The site addressed here required an antibody to accommodate charged and nonpolar surfaces side by side: arginines projecting from β-strands, small hydrophobic residues along a helix, and the exposed start of the protein chain. The target was a DUF1330 domain-containing protein from Maritimibacter, and the binder was an antibody Fv. All structures were predicted, and effects on binding were judged from those models rather than measured.

Target sequence: MGYEIEMRLWVRPGEDAGFQDYGSRTVAIMARHGARLLDVARPDAVNGPQEILRLRFPSQEAFGAYREDPALAALSDLRARVVKKTEVTA

Starting design: VH: QVQLQQSGAELMKPGASVKISCKATGYTLTDYYMEWVKQRPGHGLEWIGEIDPKEGITHYNEKFKGKATFTADKSSNTAYMQLSSLTSEDSAVYYCARPGPKPSIPLGYWGQGTSVTVSS VL: DIKMTQSPSSMYASLGERVTITCKASQDIYSILNWFQQKPGKSPKTLIYRADKLEDGVPSRFSGSGSGQDYSLTISSLEYEDMGIYYCLQSVGVPMTFGSGTKLEIK

Backbone model:
């Protein structure tokens, strides 16, 4: 069973470069779990998210495994420095 | 054992439509995406698209939008691809394929292929 | 679309010879690259996944390498059963895209 998600990300002021680094690292981890990148949007809205990703995982189990991947946990300090807010919808 | 059994070869006239079946055994069809691939001599392999058989969600290669339509029948554990308005460019072998067994393997189990020949 | 440039398009090699086939992606694909073998009259079969991981049941003479945009498949000592067509595939984006194939013929 496929599992589609939308991730909306708000970036902390002044952290655009670090956010790009964080994003590249997380895409690589998601892809190891079979994720496929359906779409990327970068809206201009001042109070809205700076990046919206649409992803499909091959299963809900694969998404769960991604969430528990130690490589993702290793990014927690970087994420906290660069990401203001994350919203995930399925 | 996971197996994908496709319908037999088709000889078709230009302008007709054809429906290729892909019967899954050894697993429940609705647990995985079904992928569709075209193979034509001189053009290699092309991904046509995929269907989530449980929800009916489809993703098509833009090149095949309007040409291919995917459906699935849960009760017969069978996925289908219909090709419309056939031309000689549609003469090819068509495969269904399933992801796995590992998450990063998108085309791990393949059907035996269905040859479609469109007469000129 | 992510373009996969595969080379060579065909080659002749002798039994026991070392063979290398390459694929270049038009952008970073994060090592999410598969190698397939297709023998005459058969469906494709996965050899390598995630650029360098050998699928179960595939002989150890097959290996994969690469990262970023540049990837290769190596057969360390060619055997008769290795004749066929080889394809790479990226599955990060939509559409998934294959290399154009390499036909391997044995003298």
């Amino acid at each position: 069973m496929g599992y589609e998600i939308e991730m909306r990300l708000w970036v902390r002021p002044g952290e655009d470069a670090g956010f790009q680094d964080y994003g590249s690292r997380t895409v690589a981890i998601m892809a190891r779990h079979g994720a496929r990148l359906l779409d990327v949007a970068r809206p201009d809205a001042v109070n809205g998210p700076q990046e919206i990703l649409r992803l499909r995982f091959p299963s809900q189990e694969a998404f769960g495994a991604y969430r528990e991947d130690p490589a993702l946990a290793a990014l927690s300090d970087l994420r906290a420095r660069v990401v203001k807010k994350t919203e995930v919808t399925a | 054992q996971v197996q994908l059994q496709q319908s037999g070869a088709e000889l078709m006239k230009p302008g007709a439509s054809v429906k290729i079946s892909c019967k899954a055994t050894g697993y429940t069809l609705t647990d995985y995406y079904m992928e569709w691939v075209k193979q034509r001599p001189g053009h290699g392999l092309e991904w046509i698209g995929e269907i989530d058989p449980k929800e009916g969600i489809t993703h098509y290669n833009e090149k095949f939008k309007g040409k291919a339509t995917f459906t699935a029948d849960k009760s017969s554990n069978t996925a289908y691809m219909q090709l419309s308005s056939l031309t000689s460019e549609d003469s090819a072998v068509y495969y269904c394929a399933r992801p796995g067994p590992k998450p990063s393997i998108p085309l791990g189990y393949w059907g035996q292929g269905t040859s479609v020949t469109v007469s000129s | 679309d992510i373009k996969m440039t595969q080379s060579p398009s065909s080659m002749y090699a002798s039994l026991g010879e070392r063979v290398t086939i390459t694929c270049k992606a038009s952008q970073d694909i994060y090592s999410i690259l598969n190698w397939f073998q297709q023998k005459p009259g058969k469906s494709p079969k996965t050899l390598i996944y995630r650029a360098d991981k050998l699928e179960d049941g595939v002989p150890s003479r097959f290996s994969g390498s690469g990262s970023g945009q540049d990837y290769s498949l190596t057969i360390s000592s060619l055997e008769y059963e290795d004749m066929g067509i080889y394809y790479c595939l990226q599955s990060v984006g939509v559409p998934m895209t294959f290399g154009s194939g390499t036909k391997l013929e044995i003298k």

Residues were numbered sequentially along each chain, not by an antibody convention. In the starting model, heavy-chain Glu35 and Glu50 formed salt bridges with target Arg56, and Glu50 also paired with target Arg36. Heavy-chain Tyr33 and His59 lay against the same Arg56, while light-chain Tyr30 and Ile32 covered the target helix at Val27, Ala28 and Ala31. Each design was compared with its parent, the best design up to that point.

The first design combined heavy-chain E35W with light-chain I32L and G93Y, and gave a large predicted loss. No reliable binding pose emerged. Tryptophan could not reproduce the salt bridge from Glu35 to target Arg56, a plausible cause, but the design also reshaped the side chain on target Ala31 and put a ring in place of a glycine near target Arg36 and Leu37.

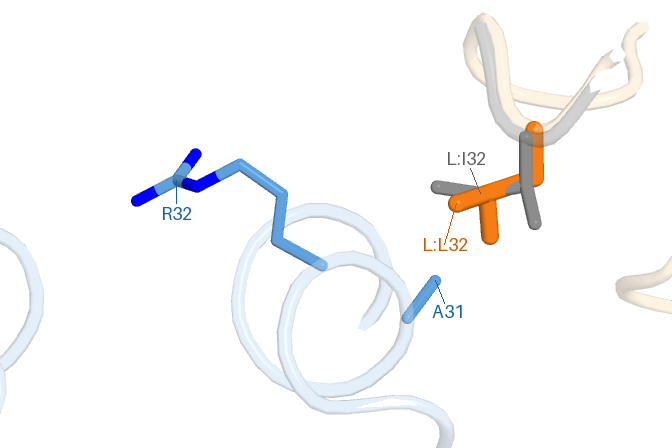
Light-chain I32L near target Ala31 and Arg32, overlaid on the parent pose, with the old side chain gray, the new one orange and target residues blue. The close-ups each come from a single predicted structure, whose polar contacts are dashed; the discussion ignores those that don't recur across predictions.

Heavy-chain Y32D ranked far worse. This CDR-H1 tyrosine had only grazed target Met1, so direct contacts did not explain why the model no longer settled on a pose. The ring may have supported the loop in a way that a small carboxylate could not.

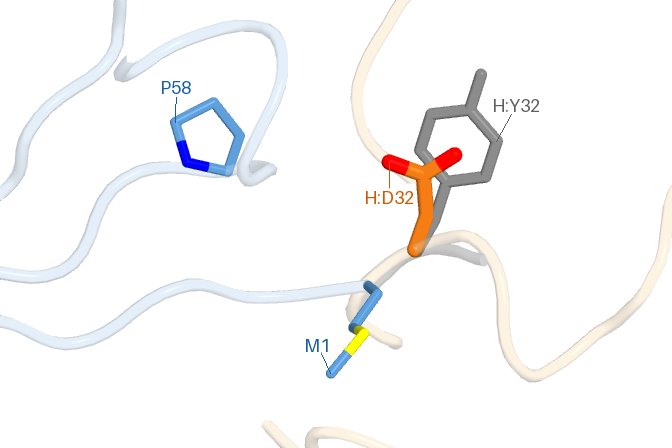
Heavy-chain Y32D, overlaid on the parent pose, with target Met1 and Pro58.

With light-chain V92A, predicted affinity fell sharply. Val92, in CDR-L3, had made a backbone-to-backbone hydrogen bond with target Leu37, and the variant could not be placed with confidence. Alanine has the same backbone groups, which suggested that the branched side chain helped hold the loop in position.

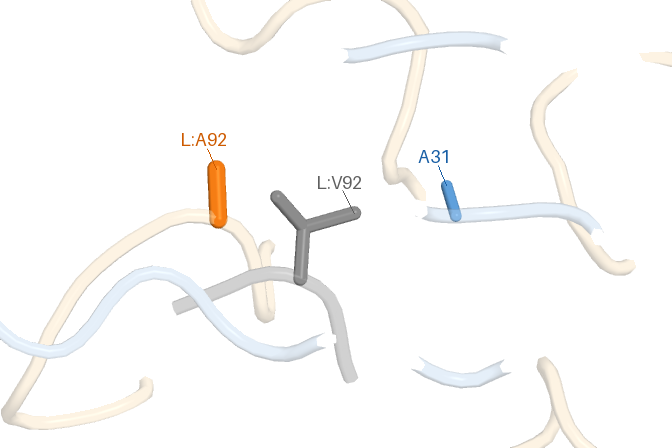
Light-chain V92A with target Ala31.

A large predicted loss followed heavy-chain D31I and E35Q together with light-chain R50Y. The pose became uncertain. Tyrosine removed a positive charge close to target Arg32, in principle a relief, but glutamine neutralized a partner of target Arg56, and isoleucine replaced a residue whose backbone had bonded to target Met1. These effects could not be separated.

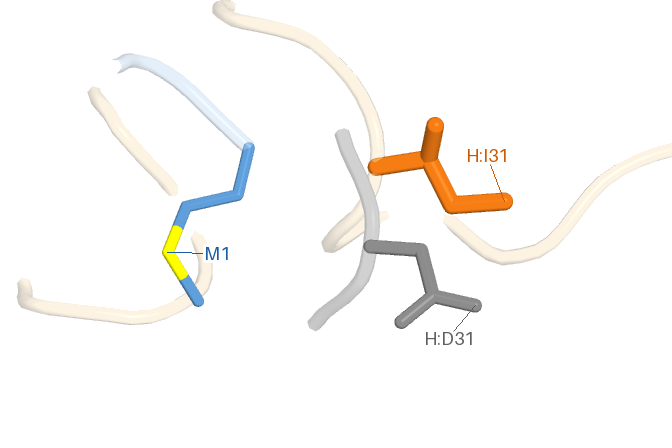
Heavy-chain D31I with target Met1.

Heavy-chain E55K and P103Y, made with light-chain V92I, produced a large predicted gain. Lys55 hydrogen-bonded to the backbone of target Gly2, whereas the glutamate had only brushed Met1. Tyr103 kept the proline's contact with target His33 and extended to Pro58. Ile92 retained the backbone bond to target Leu37 and added packing against Val27 and Leu37, a nonpolar surface suited to its extra carbon.

Nearby, heavy-chain Asp31 gave up its bond to target Met1, while heavy-chain Tyr33 and Asp52 came to rest on that residue and Asp52 bonded to the backbone of target Gly2. No single substitution could be credited, and all three passed into the new parent.

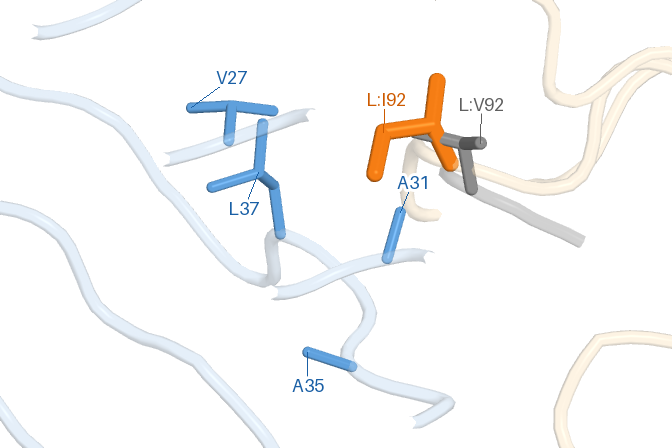
Light-chain V92I with target Val27, Ala31, Ala35 and Leu37.

The heavy-chain combination E50D, D52R and Y103M ranked far below this parent. It yielded no dependable pose. Aspartate kept the charge of Glu50 but may have been too short to bridge target Arg36 and Arg56. Arg52 reversed the charge beside target Met1 and Gly2, and Met103 replaced the ring on target His33 and Pro58; either could also have contributed.

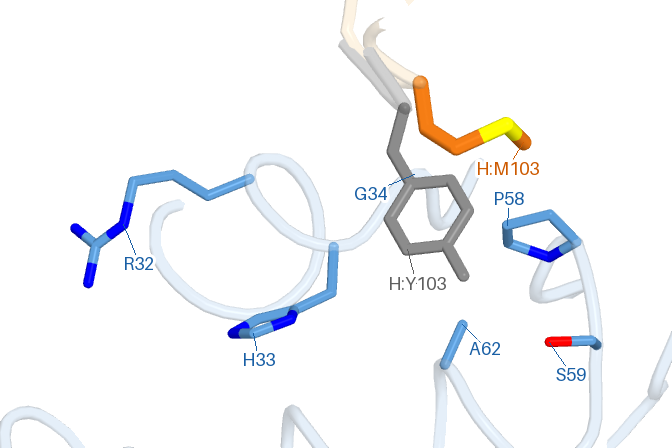
Heavy-chain Y103M, overlaid on the parent pose, with target His33, Pro58 and Ala62.

Predicted affinity decreased greatly with heavy-chain Y32F and Y33R plus light-chain Y30N. The antibody adopted a different pose, with Phe32 on target Ala17, Gln20 and Asp21, Arg33 close to the like-charged target Arg25, and Asn30 bonded to the target backbone at Ala31 and Ala35. Two packing rings had been removed, heavy-chain Tyr33 from target Met1, Gly2 and Arg56, and light-chain Tyr30 from the helix. An arginine beside target Arg56 may also have disfavored the original arrangement.

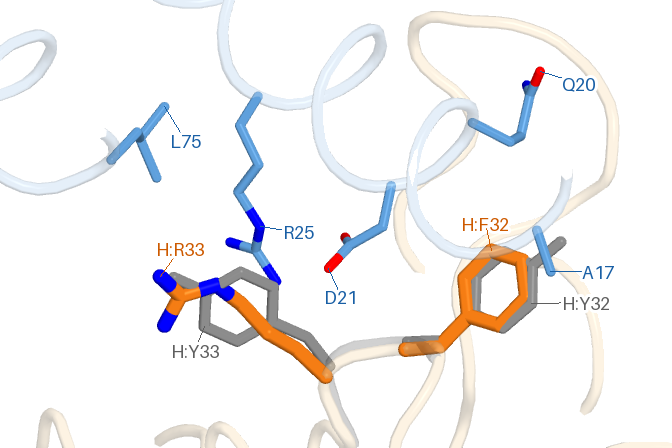
Heavy-chain Y33R and Y32F with target Ala17, Gln20, Asp21 and Arg25, the parent overlaid on the variant's pose.

Heavy-chain P53M ranked worse. Proline and methionine both made only marginal contact with target Met1, so the contacts offered no explanation. Proline restricts the backbone and may have helped to shape CDR-H2.

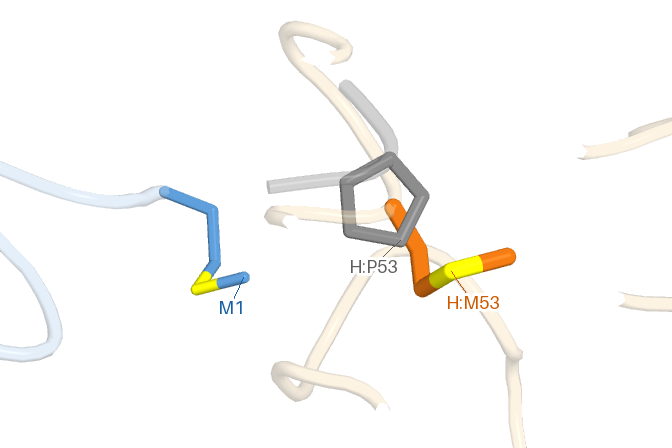
Heavy-chain P53M with target Met1.

For light-chain M96W, the result was a large predicted loss. The flexible methionine had packed against target Arg36, and with tryptophan no trustworthy pose remained. Although an indole can stack on arginine, it was probably too bulky and rigid for this position beside the salt bridges.

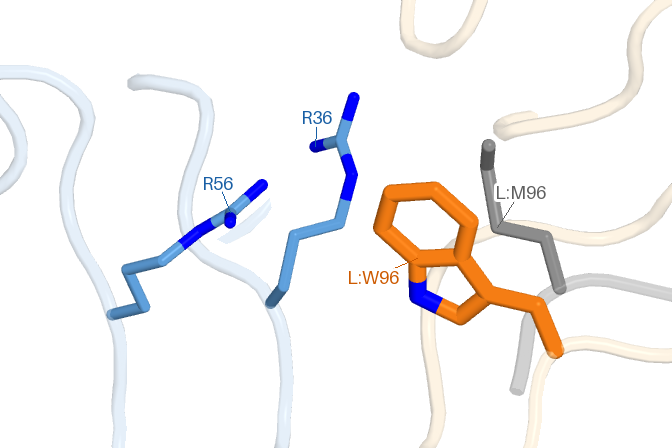
Light-chain M96W with target Arg36 and Arg56.

Heavy-chain K54E increased predicted affinity. The lysine had simply packed against target Met1; glutamate kept that contact and added a hydrogen bond to its backbone. A carboxylate can accept a bond from backbone nitrogen and would plausibly suit the positive amino terminus of the modelled chain better than lysine did. This design became the parent.

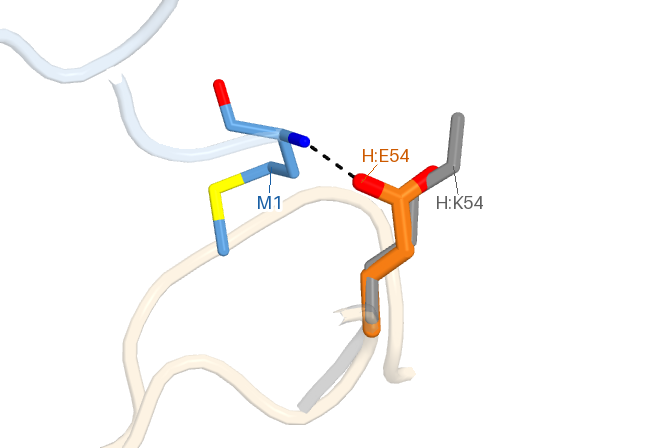
Heavy-chain K54E with target Met1.

Heavy-chain K55A left the ranking essentially unchanged. Alanine lost the hydrogen bond to target Gly2 and made no persistent contact, implying that this bond contributed little, at least with heavy-chain Glu54 present. The parent kept Lys55.

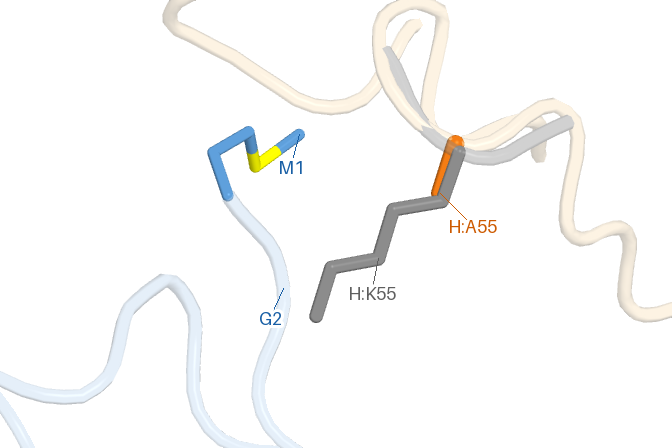
Heavy-chain K55A with target Met1 and Gly2.

A design carrying heavy-chain E35Y and D52W with light-chain I32L ranked far worse. Its placement on the target was unresolved. Glu35 had by then paired with both target Arg36 and Arg56, and Asp52 had fitted against target Met1 and Gly2, so two engaged carboxylates gave way to large neutral rings. Lost charge and crowding were both plausible causes, and the effect of Leu32 at target Ala31 was again not isolated.

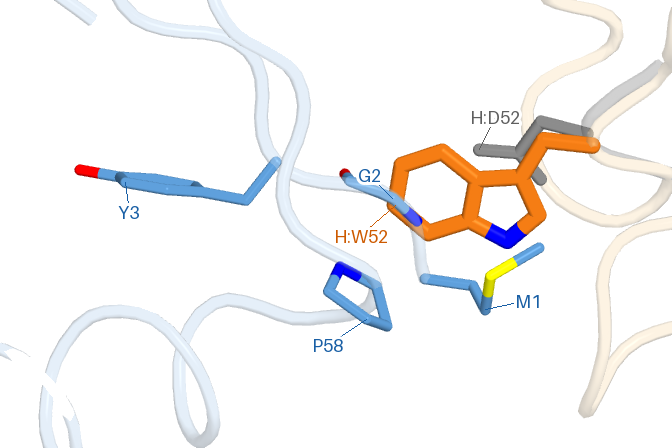
Heavy-chain D52W, overlaid on the parent pose, with target Met1, Gly2, Tyr3 and Pro58.

Light-chain G93H brought a predicted gain. Histidine, like glycine, made only glancing contact with target Leu37, so no new interaction accounted for it. Replacing glycine may have steadied CDR-L3 next to the backbone bond made by Ile92. His93 was carried forward.

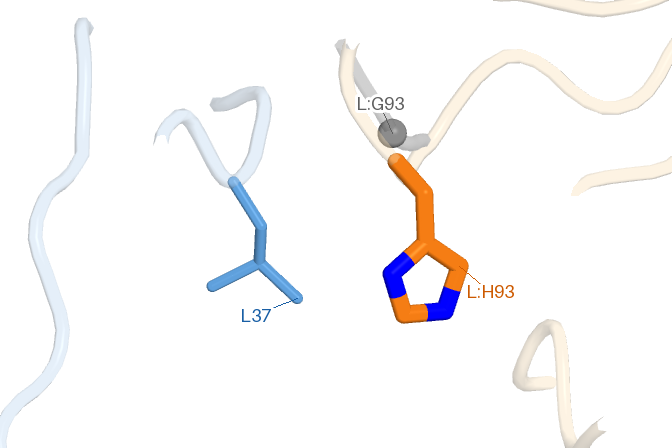
Light-chain G93H with target Leu37.

Reverting CDR-H3 with heavy-chain Y103P had no appreciable effect on predicted affinity. Tyrosine had covered target His33, Pro58 and Ala62, whereas proline reached only His33, so the wider coverage appeared dispensable. Together with the neutral K55A result, this pointed to light-chain V92I as a likely source of the earlier three-substitution gain, although it was never tested alone. Tyr103 stayed in the parent.

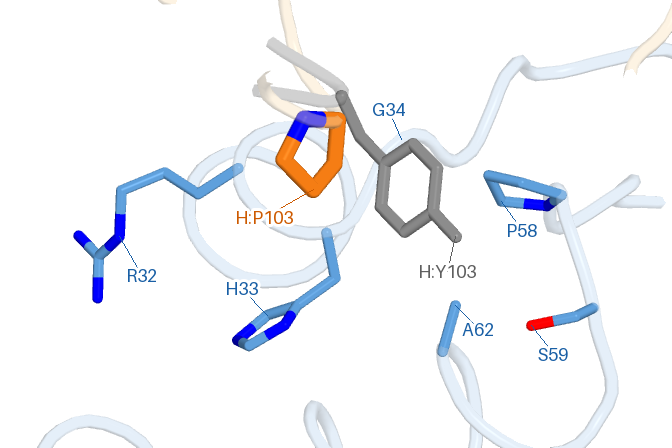
Heavy-chain Y103P with target His33, Pro58 and Ala62.

Heavy-chain Y33T, K55Q and S104Q together caused a large predicted loss. Thr33 made none of the tyrosine's contacts with target Met1, Gly2 and Arg56. Gln55 lost the bond to target Gly2, and Gln104 remained as peripheral as the serine. Heavy-chain His59 gained a hydrogen bond to target Arg56 but left Leu38, while heavy-chain Glu35 lost its salt bridge to target Arg56 and Glu54 its bond to target Met1. Since position 55 had tolerated alanine, removal of the Tyr33 ring was the likeliest cause.

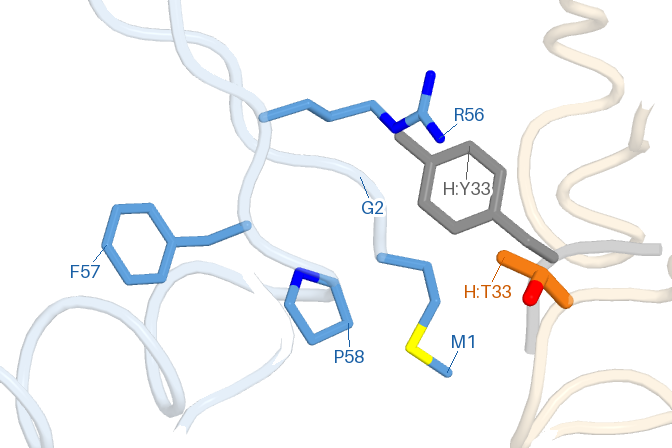
Heavy-chain Y33T with target Met1, Gly2 and Arg56.

Predicted affinity also dropped steeply with heavy-chain D52N and light-chain H93I and P95Q. Asn52 kept the bond to target Gly2 and added one to Glu4, but no longer packed on Met1. Ile93 packed against target Leu37, and position 95 stayed out of contact. Elsewhere in the heavy chain, Tyr33 shifted from target Met1 toward Pro58, Lys55 lost its bond to target Gly2, and His59 left target Arg56. The new contacts may have been outweighed by the missing charge near the amino terminus or by a looser CDR-L3 without its proline.

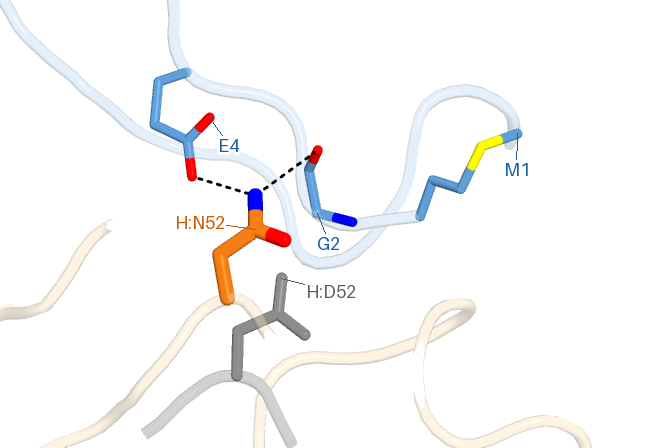
Heavy-chain D52N with target Met1, Gly2 and Glu4.

Heavy-chain T30H ranked about level with the parent and was not adopted. Both side chains lay at the fringe of the interface, scarcely reaching target Met1, consistent with a position that had little influence.

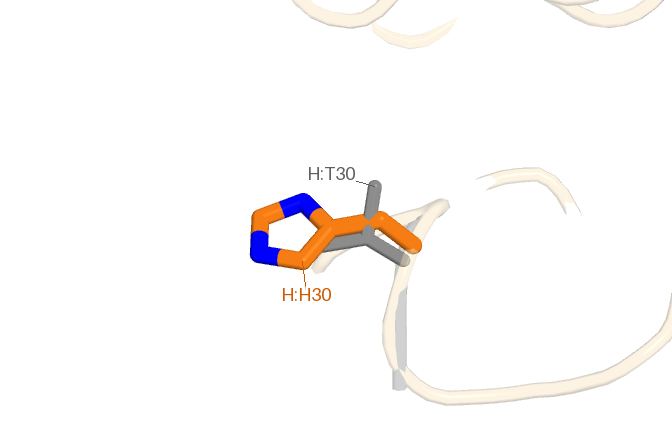
Heavy-chain T30H, with no target residue near enough to be drawn.

Heavy-chain E54L and K55Y, combined with light-chain I92W, ranked far worse. Leu54 and Tyr55 lost the hydrogen bonds to the target backbone at Met1 and Gly2, and heavy-chain Asp52 lost its bond too. Trp92 kept the backbone pairing and packing at target Leu37 and the contact with Val27, but exchanged Ala31 for Ala35 and Arg36. Light-chain Val94 stopped packing on target Leu37, as did heavy-chain His59 on target Arg56. The loss could have reflected the missing polar contacts, an oversized ring at position 92, or both.

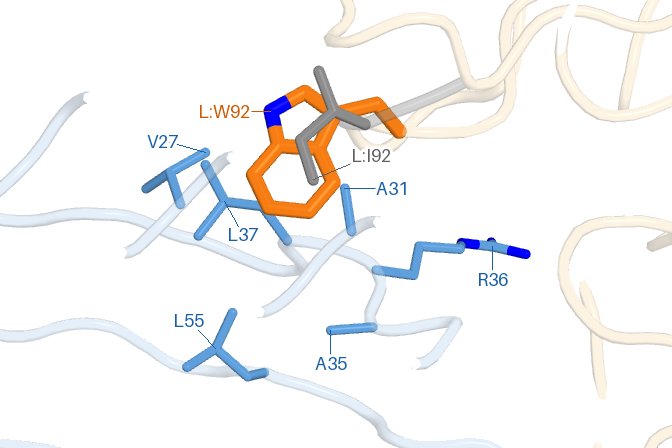
Light-chain I92W with target Val27, Ala31, Ala35, Arg36 and Leu37.

The best design overall was therefore the one obtained with G93H. It carried heavy-chain K54E, E55K and P103Y and light-chain V92I and G93H, had a confidently predicted interface, and ranked far better than the start.

Final design: VH: QVQLQQSGAELMKPGASVKISCKATGYTLTDYYMEWVKQRPGHGLEWIGEIDPEKGITHYNEKFKGKATFTADKSSNTAYMQLSSLTSEDSAVYYCARPGPKYSIPLGYWGQGTSVTVSS VL: DIKMTQSPSSMYASLGERVTITCKASQDIYSILNWFQQKPGKSPKTLIYRADKLEDGVPSRFSGSGSGQDYSLTISSLEYEDMGIYYCLQSIHVPMTFGSGTKLEIK

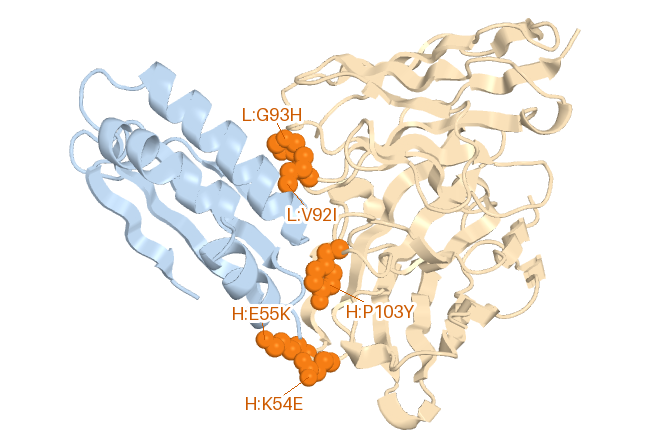
The final complex, with the target pale blue, the binder pale orange and side chains differing from the start shown as orange spheres.

Overall, the predictions favored a binder that matched three parts of this target. Target Arg36 and Arg56 were met by glutamates at heavy-chain positions 35 and 50, with heavy-chain Tyr33 and His59 and the flexible light-chain Met96 packed around them. Target Met1 and Gly2 were best served by hydrogen-bonding carboxylates, heavy-chain Asp52 and Glu54. The target helix and the strand at Leu37 suited medium-sized branched side chains, light-chain Ile32, Ile92 and Val94, the last two also pairing with the target backbone, alongside light-chain Tyr30. Histidine was preferred to glycine at light-chain position 93, while heavy-chain positions 30, 55 and 103 each tolerated an alternative.

Single substitutions argued against shrinking light-chain residue 92, placing tryptophan at light-chain position 96, or introducing aspartate for heavy-chain Tyr32 or methionine for Pro53, even though those two scarcely contacted the target. On the less direct evidence of combined substitutions, the predictions also favored leaving heavy-chain Tyr33 in place and avoiding any change that neutralized, shortened or reversed the charge of the interface carboxylates.